Editing a nanobody against UreE, one mutant at a time

The target is the urease accessory protein UreE from Alphaproteobacteria, and the binder is a nanobody. Residues are numbered sequentially along each chain as shown.

Target sequence: MTRKATQIIKAAEVSTAAAFKLTLDAQDRHIRRKRVQLNDGSSVMVDLEKPVQLSDGDCLVLDTGQLVEIQAAHEDLLEITAASPRALVALAWHIGNRHLEAQIEEKRILIRPDHVIAHMLEHQGAVVREVRETFAPENGAYHHEIGYEHGYSLTETSGHGHSHSHLHGHAPDRPHDDSDDD

Starting binder sequence: DVQLVESGGGLVQAGGSLRVSCAASGRTSGPLATGWFRQAPGKEREFVAAITQILGRTYYADSVKGRFTISRDSAKNTVYLQMNSLKPEDTAVYYCAAATPSIYYPYSDPNEYNYWGQGTQVTVSS

The predicted pose of the binder on its target:
């Protein structure tokens, strides 16, 4: 019989050792209903009431009572830094304006690899470094407000400024970034 | 731990070509950058070329630009240095170096590289 997971425990609330581990990149940690293969090769059906963005250290609760610890995978990323805090904020705006997933930190931004975006950011004065780290991109405002699954990938946002919201009907569809005008 | 093994060195006539290889092995998914450095007898180690994994950017010392080409075969986790129009002054031990988990520009700084191979001798006769 296939084991099922219908509940999660957030990392801060975990009090017992997990029996199993599941390593997933950031994209694959957005789950509602999916069959997954644990690190030991066994299968689990994840069937949550609502879609969840799983973080490093969160646990799935199996129907057996055992825990599966989520481990964030290391991914190839670009680290973005700038000469000043104000410059970094401006870069974050450029990244957000292109609907890119980004991990925003006080002194740096992480994004997925993209040659065009790297060149654009460098033209804006960014320092781009290649790193291999875990990735925890920011949730968009619509992600919280709707409560729906927003399974979008922003890795293919080729400078188009169109909306990735599925239900809002907000009308941002302008792809007018092929010239990189800011 | 990452191990780097250079191969392909040897003796070649001036004007000739050689290709040296750097194979990476170990428990990593491969280095973020691979560099080639060289050291002639009695001289300091100098930068030759580098290639990055994520953006695939290449960098060359001025002395080899236009003659040497660095490339990568990700499936084999191997970096190549194609050396054309070789000169006697290219004679050196060529070292492969790798950077993980990060690397900063400029890629010519040997202190940015965590792992080093044993080197392969390239000798260019006149």
């Amino acid at each position: 019989m296939t084991r099922k997971a219908t509940q999660i425990i957030k990392a801060a609330e975990v009090s017992t050792a997990a029996a199993f581990k599941l390593t997933l990149d950031a994209q694959d940690r957005h789950i509602r209903r999916k069959r997954v293969q644990l690190n030991d090769g066994s299968s689990v059906m994840v069937d949550l009431e609502k879609p969840v963005q799983l973080s490093d250290g969160d646990c799935l609760v199996l129907d057996t009572g055992q825990l599966v610890e989520i481990q964030a995978a290391h991914e190839d990323l670009l680290e973005i830094t700038a000469a000043s805090p104000r410059a970094l904020v401006a870069l974050a705006w450029h990244i957000g304006n292109r609907h890119l997933e980004a991990q925003i930190e006080e002194k740096r931004i992480l994004i997925r690899p993209d040659h065009v975006i790297a060149h654009m950011l460098e033209h804006q004065g960014a320092v781009v470094r290649e790193v291999r780290e875990t990735f925890a991109p920011e949730n968009g405002a619509y992600h919280h407000e709707i409560g729906y699954e927003h399974g979008y990938s922003l890795t293919e946002t080729s400078g188009h400024g169109h909306s990735h919201s599925h239900l809002h009907g907000h009308a941002p569809d302008r792809p007018h970034d092929d010239s990189d005008d800011d | 731990d990452v191990q780097l093994v250079e191969s392909g060195g040897g003796l070649v006539q001036a004007g000739g070509s050689l290709r040296v290889s750097c194979a990476a092995s170990g428990r990593t998914s491969g280095p973020l950058a691979t560099g080639w450095f060289r050291q002639a007898p009695g001289k300091e180690r100098e930068f030759v070329a580098a290639i990055t994994q994520i953006l695939g950017r290449t960098y060359y010392a001025d002395s080899v630009k236009g003659r040497f080409t660095i490339s990568r075969d990700s499936a084999k986790n191997t970096v190549y240095l194609q050396m054309n129009s070789l000169k006697p002054e290219d004679t050196a031990v060529y070292y492969c170096a790798a950077a993980t988990p990060s690397i900063y520009y400029p890629y010519s700084d040997p202190n940015e590289y965590n792992y080093w191979g044993q080197g392969t001798q390239v000798t260019v006769s006149s």

Nobody has measured binding here: the structures and the effects described below are all computed by a structure prediction model.

The first mutant combines I54Y in CDR2 with S102Y in CDR3, and its predicted grip on the target is far looser than the starting design's. In the start, binder Ile54 packs against target Asp76, Pro113 and Glu130 and makes a backbone hydrogen bond to Glu130, while binder Ser102 hydrogen-bonds to target Arg129 and packs on Val131. With both tyrosines in place, the model finds no dependable pose. Tyrosine is much larger than either original residue, so crowding is a plausible cause, but the pair can't be separated. The start remains the current lead.

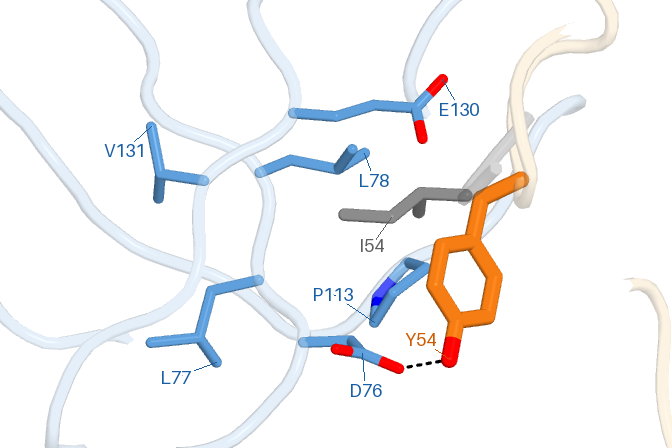
Close-up of I54Y, with the old side chain in gray, the new one in orange and target residues including Asp76, Pro113 and Glu130 in blue. These views use one predicted model apiece and draw its polar contacts as dashes; only those that persist from model to model count as bonds in the text.

Swap in L32S (CDR1), I54L (CDR2) and Y104F (CDR3), and the binder ends up much weaker by prediction. Leu54 keeps every contact Ile54 had. Elsewhere, binder Leu32 packed on target Val131 and Arg132, whereas Ser32 only grazes Glu130. Phe104 loses Tyr104's packing on target Arg129, and the backbone hydrogen bond from binder Gly30 to Arg132 goes too. Small, polar serine is probably a poor stand-in for leucine beside Val131, though Y104F may share the blame. The lead is unchanged.

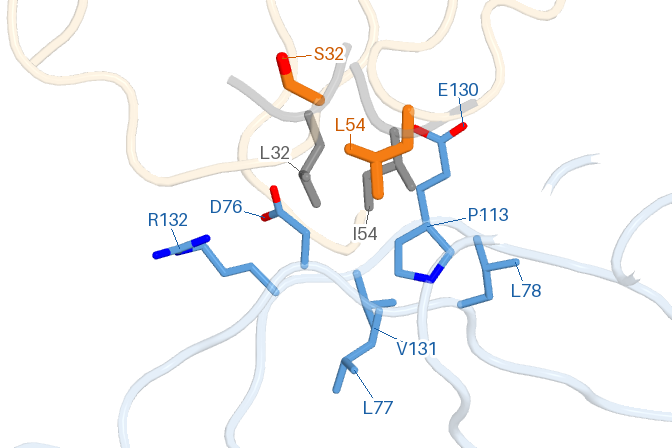
Close-up of I54L and L32S, with target Asp76, Pro113, Glu130, Val131 and Arg132 among the residues drawn.

G30E in CDR1 with Q53K in CDR2 likely makes the binder neither tighter nor looser than the current lead. Glu30 finds no steady partner, and Gly30's backbone hydrogen bond to target Arg132 is lost. Lys53 gives up Gln53's hydrogen bond to Arg132 but gains packing and a salt bridge with target Asp76. It also sits near Arg132, which carries the same charge, so gains and losses may roughly cancel. Neither substitution is carried forward.

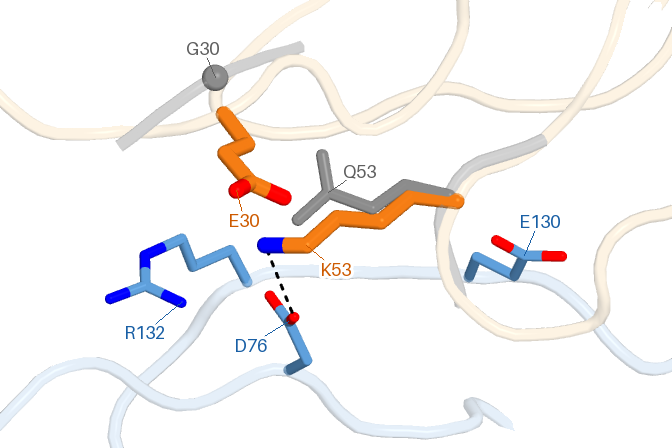
Close-up of Q53K and G30E near target Asp76, Glu130 and Arg132.

The next mutant brings together S29P and L32G in CDR1, L55R in CDR2 and Y104E in CDR3, and its grip is predicted to be far looser than before. In the lead, binder Ser29 hydrogen-bonds to target Arg132, Leu32 packs on Val131 and Arg132, and Tyr104 packs on Arg129. Leu55 packs on target Leu78, His115 and Glu130 and adds a backbone hydrogen bond to Glu130. The model can't place the mutant reliably. Long, charged arginine seems ill-suited to leucine's spot beside Leu78, but four changes at once leave the cause open. The lead stays.

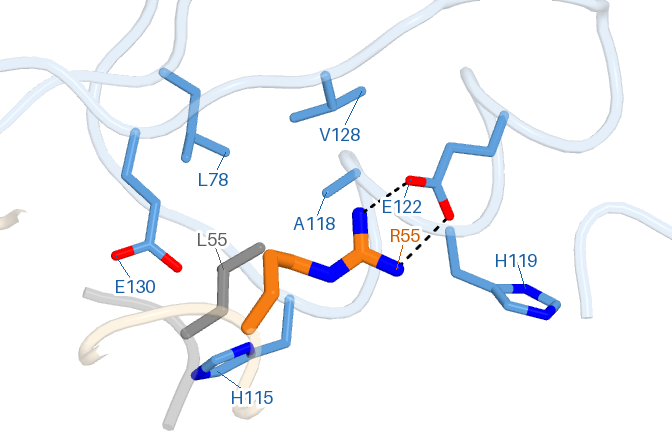
Close-up of L55R, with target residues including Leu78, His115, Ala118 and Glu130.

Swap in P31Y (CDR1), I54P (CDR2) and S102W (CDR3), and the model expects a much weaker binder. Pro31 only skims target Arg132 in the lead, so little was at stake there. Ile54 and Ser102 do more, through the contacts with Asp76, Pro113 and Glu130, and with Arg129 and Val131, described earlier. No trustworthy pose emerges for the mutant. Tryptophan is far bulkier than serine and may not fit, though the proline at 54 could matter as much. Nothing is kept.

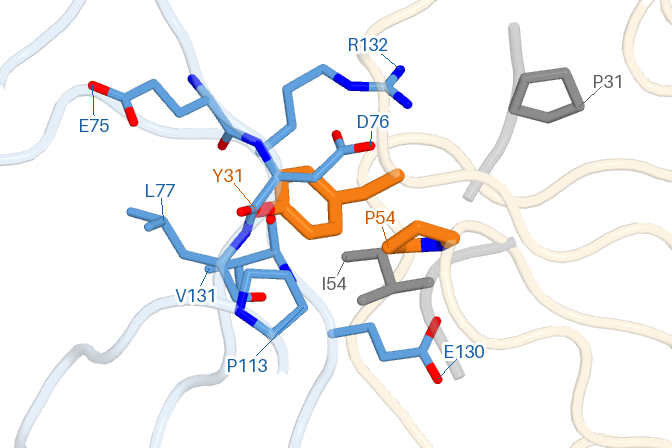
Close-up of I54P and P31Y, with the variant laid onto the earlier design's pose and target Asp76, Pro113, Glu130 and Arg132 among the residues drawn.

R57N in CDR2 plus Y104R in CDR3 likely makes the binder looser than the current lead. Binder Arg57 holds a salt bridge with target Glu122, and Asn57 has no steady contact to replace it. Arg104 still packs on target Arg129, as Tyr104 did, but now sets two positive charges close together. Charge offers a simple explanation at both positions, without showing which counts more. The lead keeps Arg57 and Tyr104.

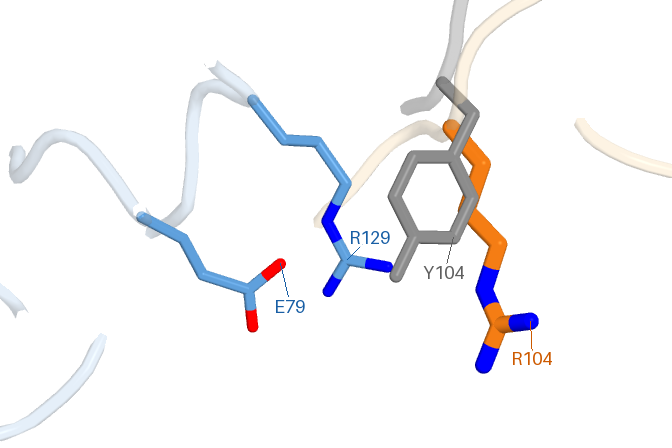
Close-up of Y104R beside target Glu79 and Arg129.

With G30Y in CDR1, L55I and R57K in CDR2 and Y104H in CDR3, the mutant's predicted grip is far looser than before. These positions supply the backbone hydrogen bond to target Arg132, the packing around Leu78 and His115, the salt bridge with Glu122 and the packing on Arg129. The model no longer settles on a pose. Two of the swaps are mild, since isoleucine is still greasy and lysine still positive, so the contacts don't explain the size of the drop. The lead stands.

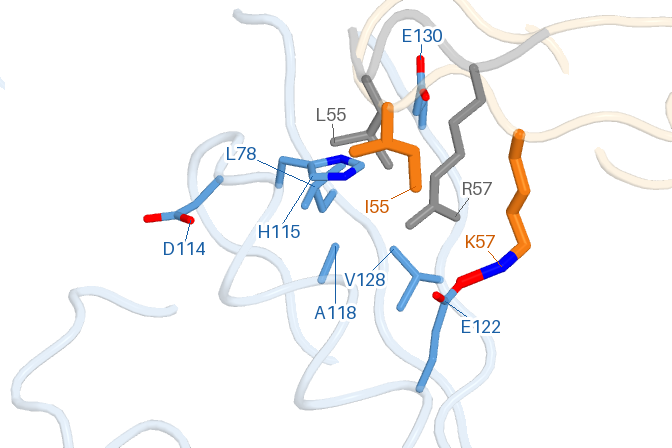
Close-up of L55I and R57K, with target residues including Leu78, His115, Glu122 and Glu130.

Swap in S29P (CDR1), Q53K (CDR2) and N114D (CDR3), and the binder ends up stronger, according to the model. Pro29 packs on target Arg132 where Ser29 hydrogen-bonded to it. Lys53 forms a salt bridge with target Asp76 and a backbone hydrogen bond to Glu130, despite lying near Arg132. Binder Ile54 gains a backbone hydrogen bond to target His115, while residue 114 touches nothing steadily before or after. The opposite charges of Lys53 and Asp76 may help, but Q53K brought no gain alongside G30E, so the credit stays shared. All three substitutions carry forward in a new lead.

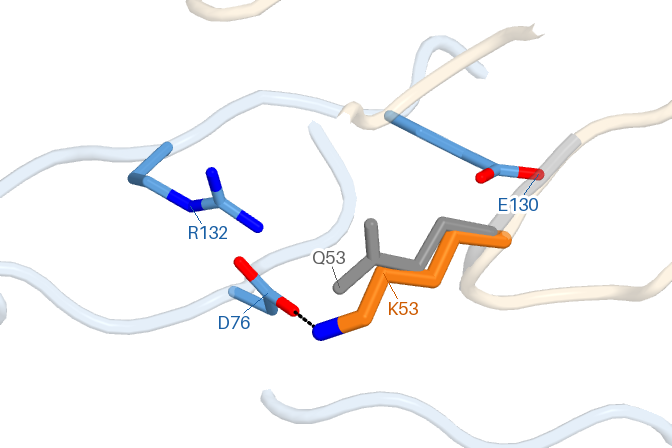
Close-up of Q53K near target Asp76, Glu130 and Arg132.

K53H with I54G, both in CDR2, likely makes the binder much looser than the current lead. At stake are Lys53's salt bridge with target Asp76 and Ile54's packing on Asp76, Pro113 and Glu130. The predicted pose can't be relied on once both change. Glycine has no side chain to pack with, a likely handicap at 54, though K53H may add to it. The lead is unchanged.

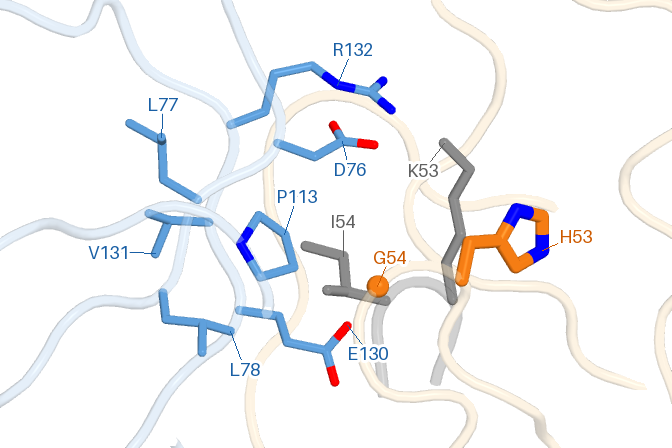
Close-up of I54G and K53H, with target residues including Asp76, Pro113, Glu130 and Arg132.

Another CDR2 pair, K53D and L55I, gives a mutant whose predicted grip is far looser than before. In this lead, binder Leu55 packs on target Leu78, His115, Ala118 and Glu130, with backbone hydrogen bonds to His115 and Glu130. The model loses confidence in the whole arrangement. Aspartate at 53 would replace attraction to target Asp76 with repulsion, a probable contributor, but L55I isn't cleared. Lys53 and Leu55 stay.

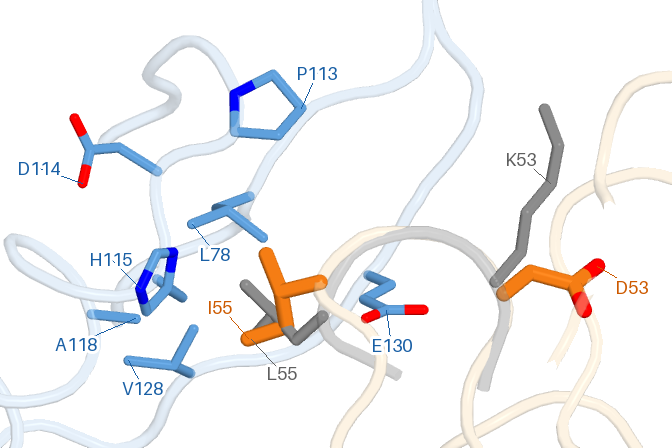
Close-up of L55I and K53D, with target residues including Leu78, His115, Ala118 and Glu130.

Swap in P101A, Y104L, P106S and E112A, all in CDR3, and the binder ends up stronger by prediction. Ala101 loses Pro101's backbone hydrogen bond to target Arg132, and Ile54 loses its bond to His115. Leu104 still packs on target Arg129, and positions 106 and 112 have no steady contact either way. Meanwhile, binder Arg57 gains a hydrogen bond to the backbone of target Val128, Ser102 packs on Arg129 and Tyr105 packs on Val127. Those gains may outweigh the losses, but the contacts don't show which substitution brings them. All four join the lead.

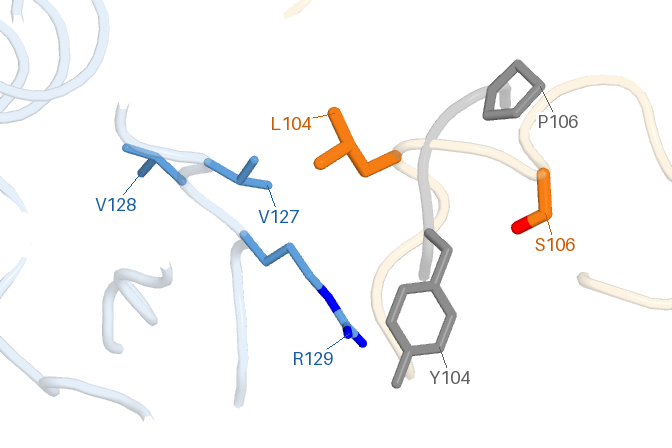
Close-up of Y104L and P106S near target Val127, Val128 and Arg129.

T52K and L55V in CDR2 with S102W and L104W in CDR3 likely makes the binder much looser than the current lead. Binder Thr52 hydrogen-bonds to and packs on target Glu130, Leu55 has its broad packing, and Ser102 and Leu104 both pack on Arg129. The model gives no reliable pose for the mutant. Lysine's charge should suit Glu130, so the two bulky tryptophans are a likelier problem, though this remains a guess. The lead holds.

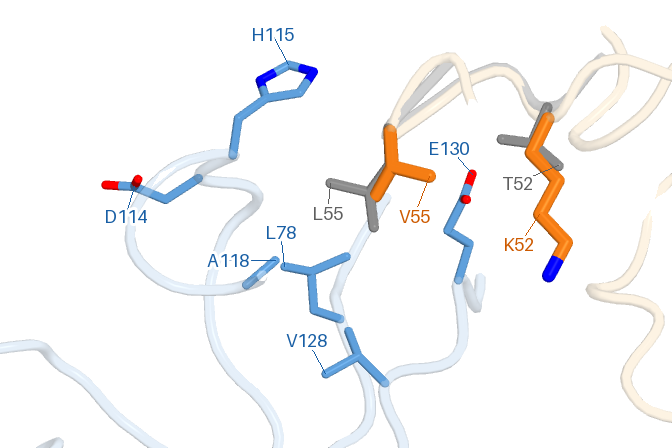
Close-up of L55V and T52K, with the variant laid onto the earlier design's pose and target Leu78, His115, Ala118 and Glu130 among the residues drawn.

The next mutant carries T52K, L55H and R57E in CDR2 and L104W in CDR3, and its predicted grip is far looser than before. Arg57 is the notable loss, with its salt bridge to target Glu122 and its hydrogen bond to the backbone of Val128. Again the pose is too uncertain to read. Glutamate at 57 would bring a negative charge towards Glu122, which probably hurts, but the other three changes cloud the picture. Nothing carries over.

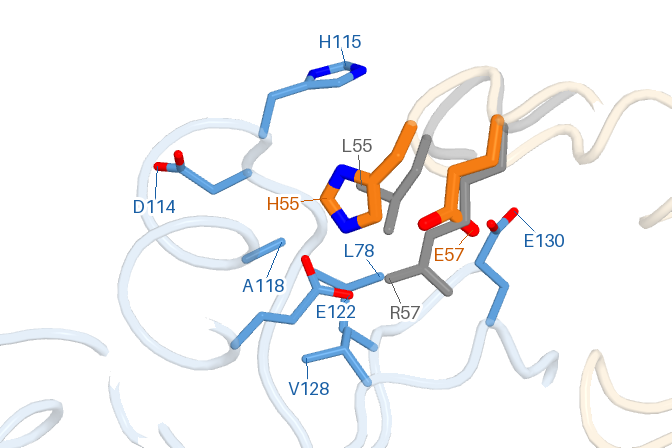
Close-up of L55H and R57E, with the variant laid onto the earlier design's pose and target Leu78, His115, Glu122 and Val128 among the residues drawn.

Swap in L32M (CDR1), T52V and L55D (both CDR2), and the model predicts a much weaker binder. This time the nanobody takes up a different pose. Met32 packs on target Val128, Arg129 and Glu130 instead of Val131 and Arg132, Val52 has no steady contact where Thr52 held Glu130, and Asp55 keeps only the packing on His115. Charged aspartate is probably a poor match for greasy Leu78, though the three changes aren't separated. The lead remains.

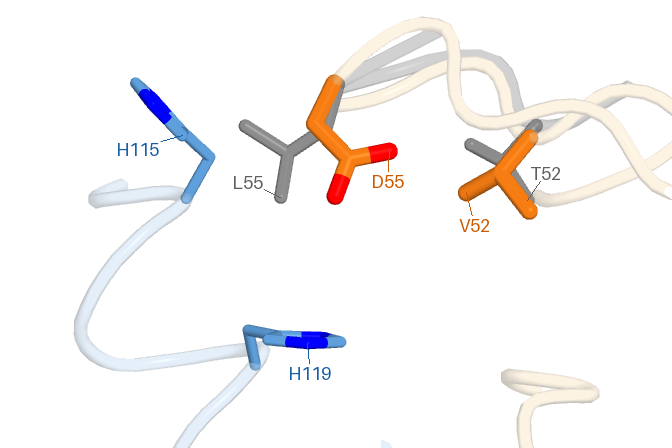
Close-up of L55D and T52V, with the old binder laid onto the new pose and target His115 and His119 drawn.

P31I in CDR1 with S102D in CDR3 likely makes the binder tighter than the current lead. Asp102 keeps the packing on target Arg129 and adds a hydrogen bond to the backbone of Glu130. Ile31 makes no steady contact. Around them, Pro29 trades its packing on target Arg132 for a backbone hydrogen bond, Lys53 now also packs on Asp76, and Gly30 and Leu32 lose their contacts with Arg132. A negative charge beside Arg129 is a sensible reason for the gain, although P31I was never tested apart from it. Both substitutions are carried forward.

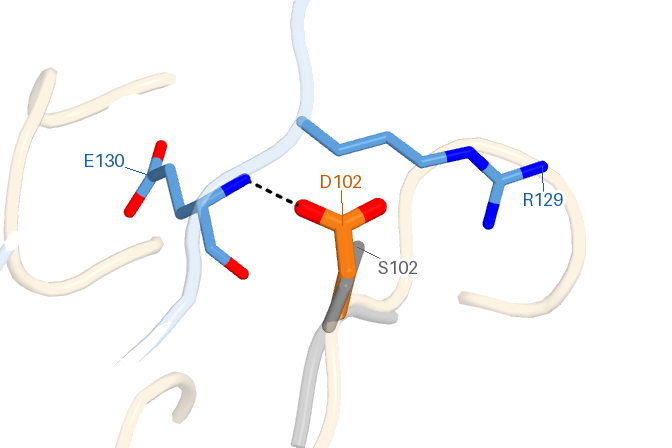
Close-up of S102D beside target Arg129 and Glu130.

With I54L and R57I, both in CDR2, the mutant's predicted grip is looser than before. Leu54 reproduces Ile54's contacts. Ile57, however, has no steady contact, so the salt bridge to target Glu122 and the hydrogen bond to the Val128 backbone vanish. Thr52's packing on Glu130 and Tyr105's on Val127 also go, while Lys53 gains a backbone hydrogen bond to Glu130. Uncharged isoleucine can't pair with Glu122, which likely accounts for part of the drop. The lead keeps Ile54 and Arg57.

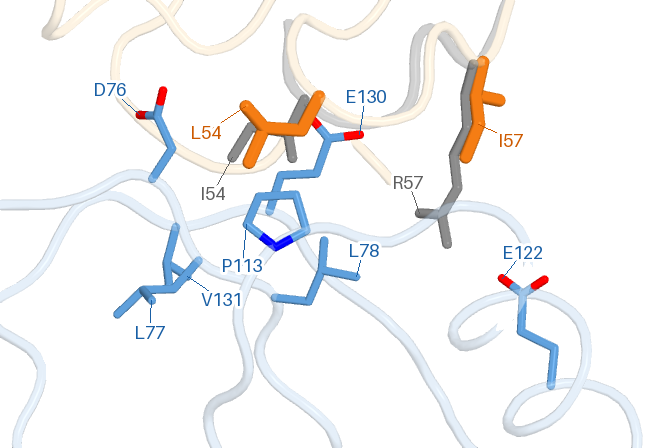
Close-up of I54L and R57I, with target residues including Asp76, Pro113, Glu122 and Glu130.

Swap in L32Q (CDR1), T52I and R57I (CDR2) and Y105A (CDR3), and the binder is expected to end up much weaker. The lead uses Leu32 against target Val131, Thr52 against Glu130, Arg57 against Glu122 and Val128, and Tyr105 against Val127 and Arg129. No convincing pose survives the four changes. Alanine is too small to replace most of tyrosine's packing, and isoleucine again lacks arginine's charge; either could contribute. The lead is unchanged.

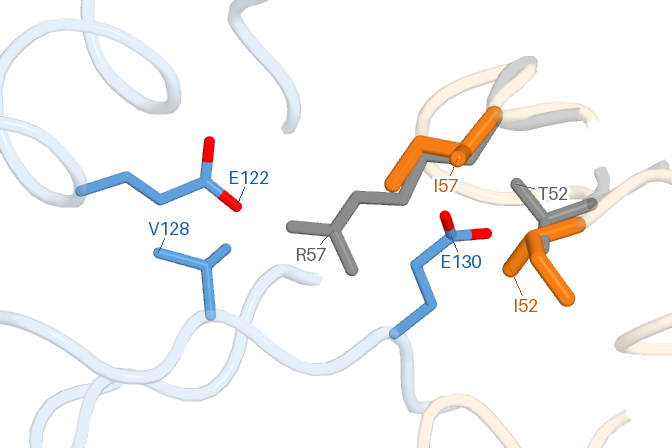
Close-up of R57I and T52I, with the variant laid onto the earlier design's pose and target Glu122, Val128 and Glu130 drawn.

G56R in CDR2 with Y105F in CDR3 likely makes the binder neither tighter nor looser than the current lead. Residue 56 just brushes target Glu130 as glycine or arginine. Phe105 packs on target Val127 and Arg129 exactly as Tyr105 did, though Leu55 loses its backbone hydrogen bond to His115. The aromatic ring, rather than tyrosine's hydroxyl, seems to be what counts at 105. Neither substitution is adopted.

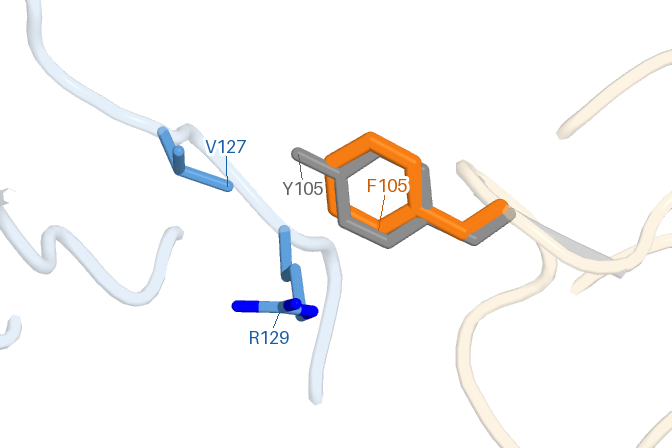
Close-up of Y105F beside target Val127 and Arg129.

The best design overall is therefore the mutant that added P31I and S102D, on top of S29P, Q53K, N114D, P101A, Y104L, P106S and E112A. It is predicted to bind far better than the start, with a confidently modelled interface.

Final binder sequence: DVQLVESGGGLVQAGGSLRVSCAASGRTPGILATGWFRQAPGKEREFVAAITKILGRTYYADSVKGRFTISRDSAKNTVYLQMNSLKPEDTAVYYCAAATADILYSYSDPNAYDYWGQGTQVTVSS

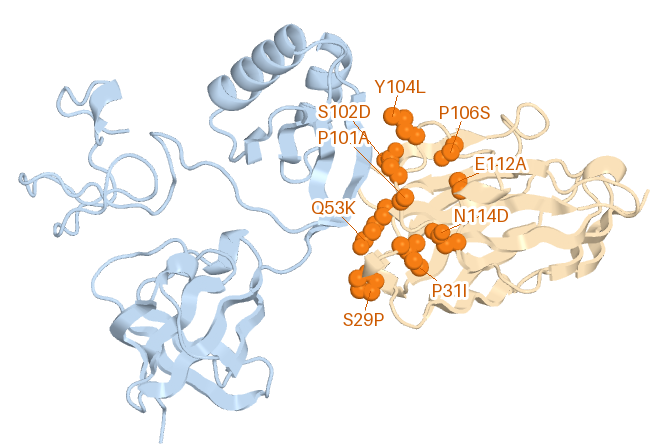
The whole final complex, with the target in pale blue, the binder in pale orange and the side chains that differ from the start as orange spheres.

What does this target want from a binder? The predictions favor a CDR2 that keeps its greasy center. Leucine at 55 sits against target Leu78, His115 and Ala118, and every mutant that replaced it, even with isoleucine or valine, fell far behind, though always in company with other changes. At 54, a mid-sized greasy side chain suits Asp76, Pro113 and Glu130. Leucine preserves isoleucine's contacts there, while the mutants with tyrosine, proline or glycine did much worse.

Charge matters around that center. Arginine at 57 pairs with target Glu122, and no mutant lacking it held its ground. Lysine at 53 can pair with Asp76, and aspartate there looks unwise. Threonine at 52 serves Glu130, and none of its replacements fared well in the combinations tried.

On the flanks, leucine at 32 suits Val131. Near Arg129, the predictions favor a compact acidic residue at 102 over a bulky aromatic, leucine as an acceptable choice at 104, and an aromatic ring at 105. Adding positive charge at 104 is best avoided. Since most substitutions were tested in groups, these are leanings to check one at a time, not settled rules.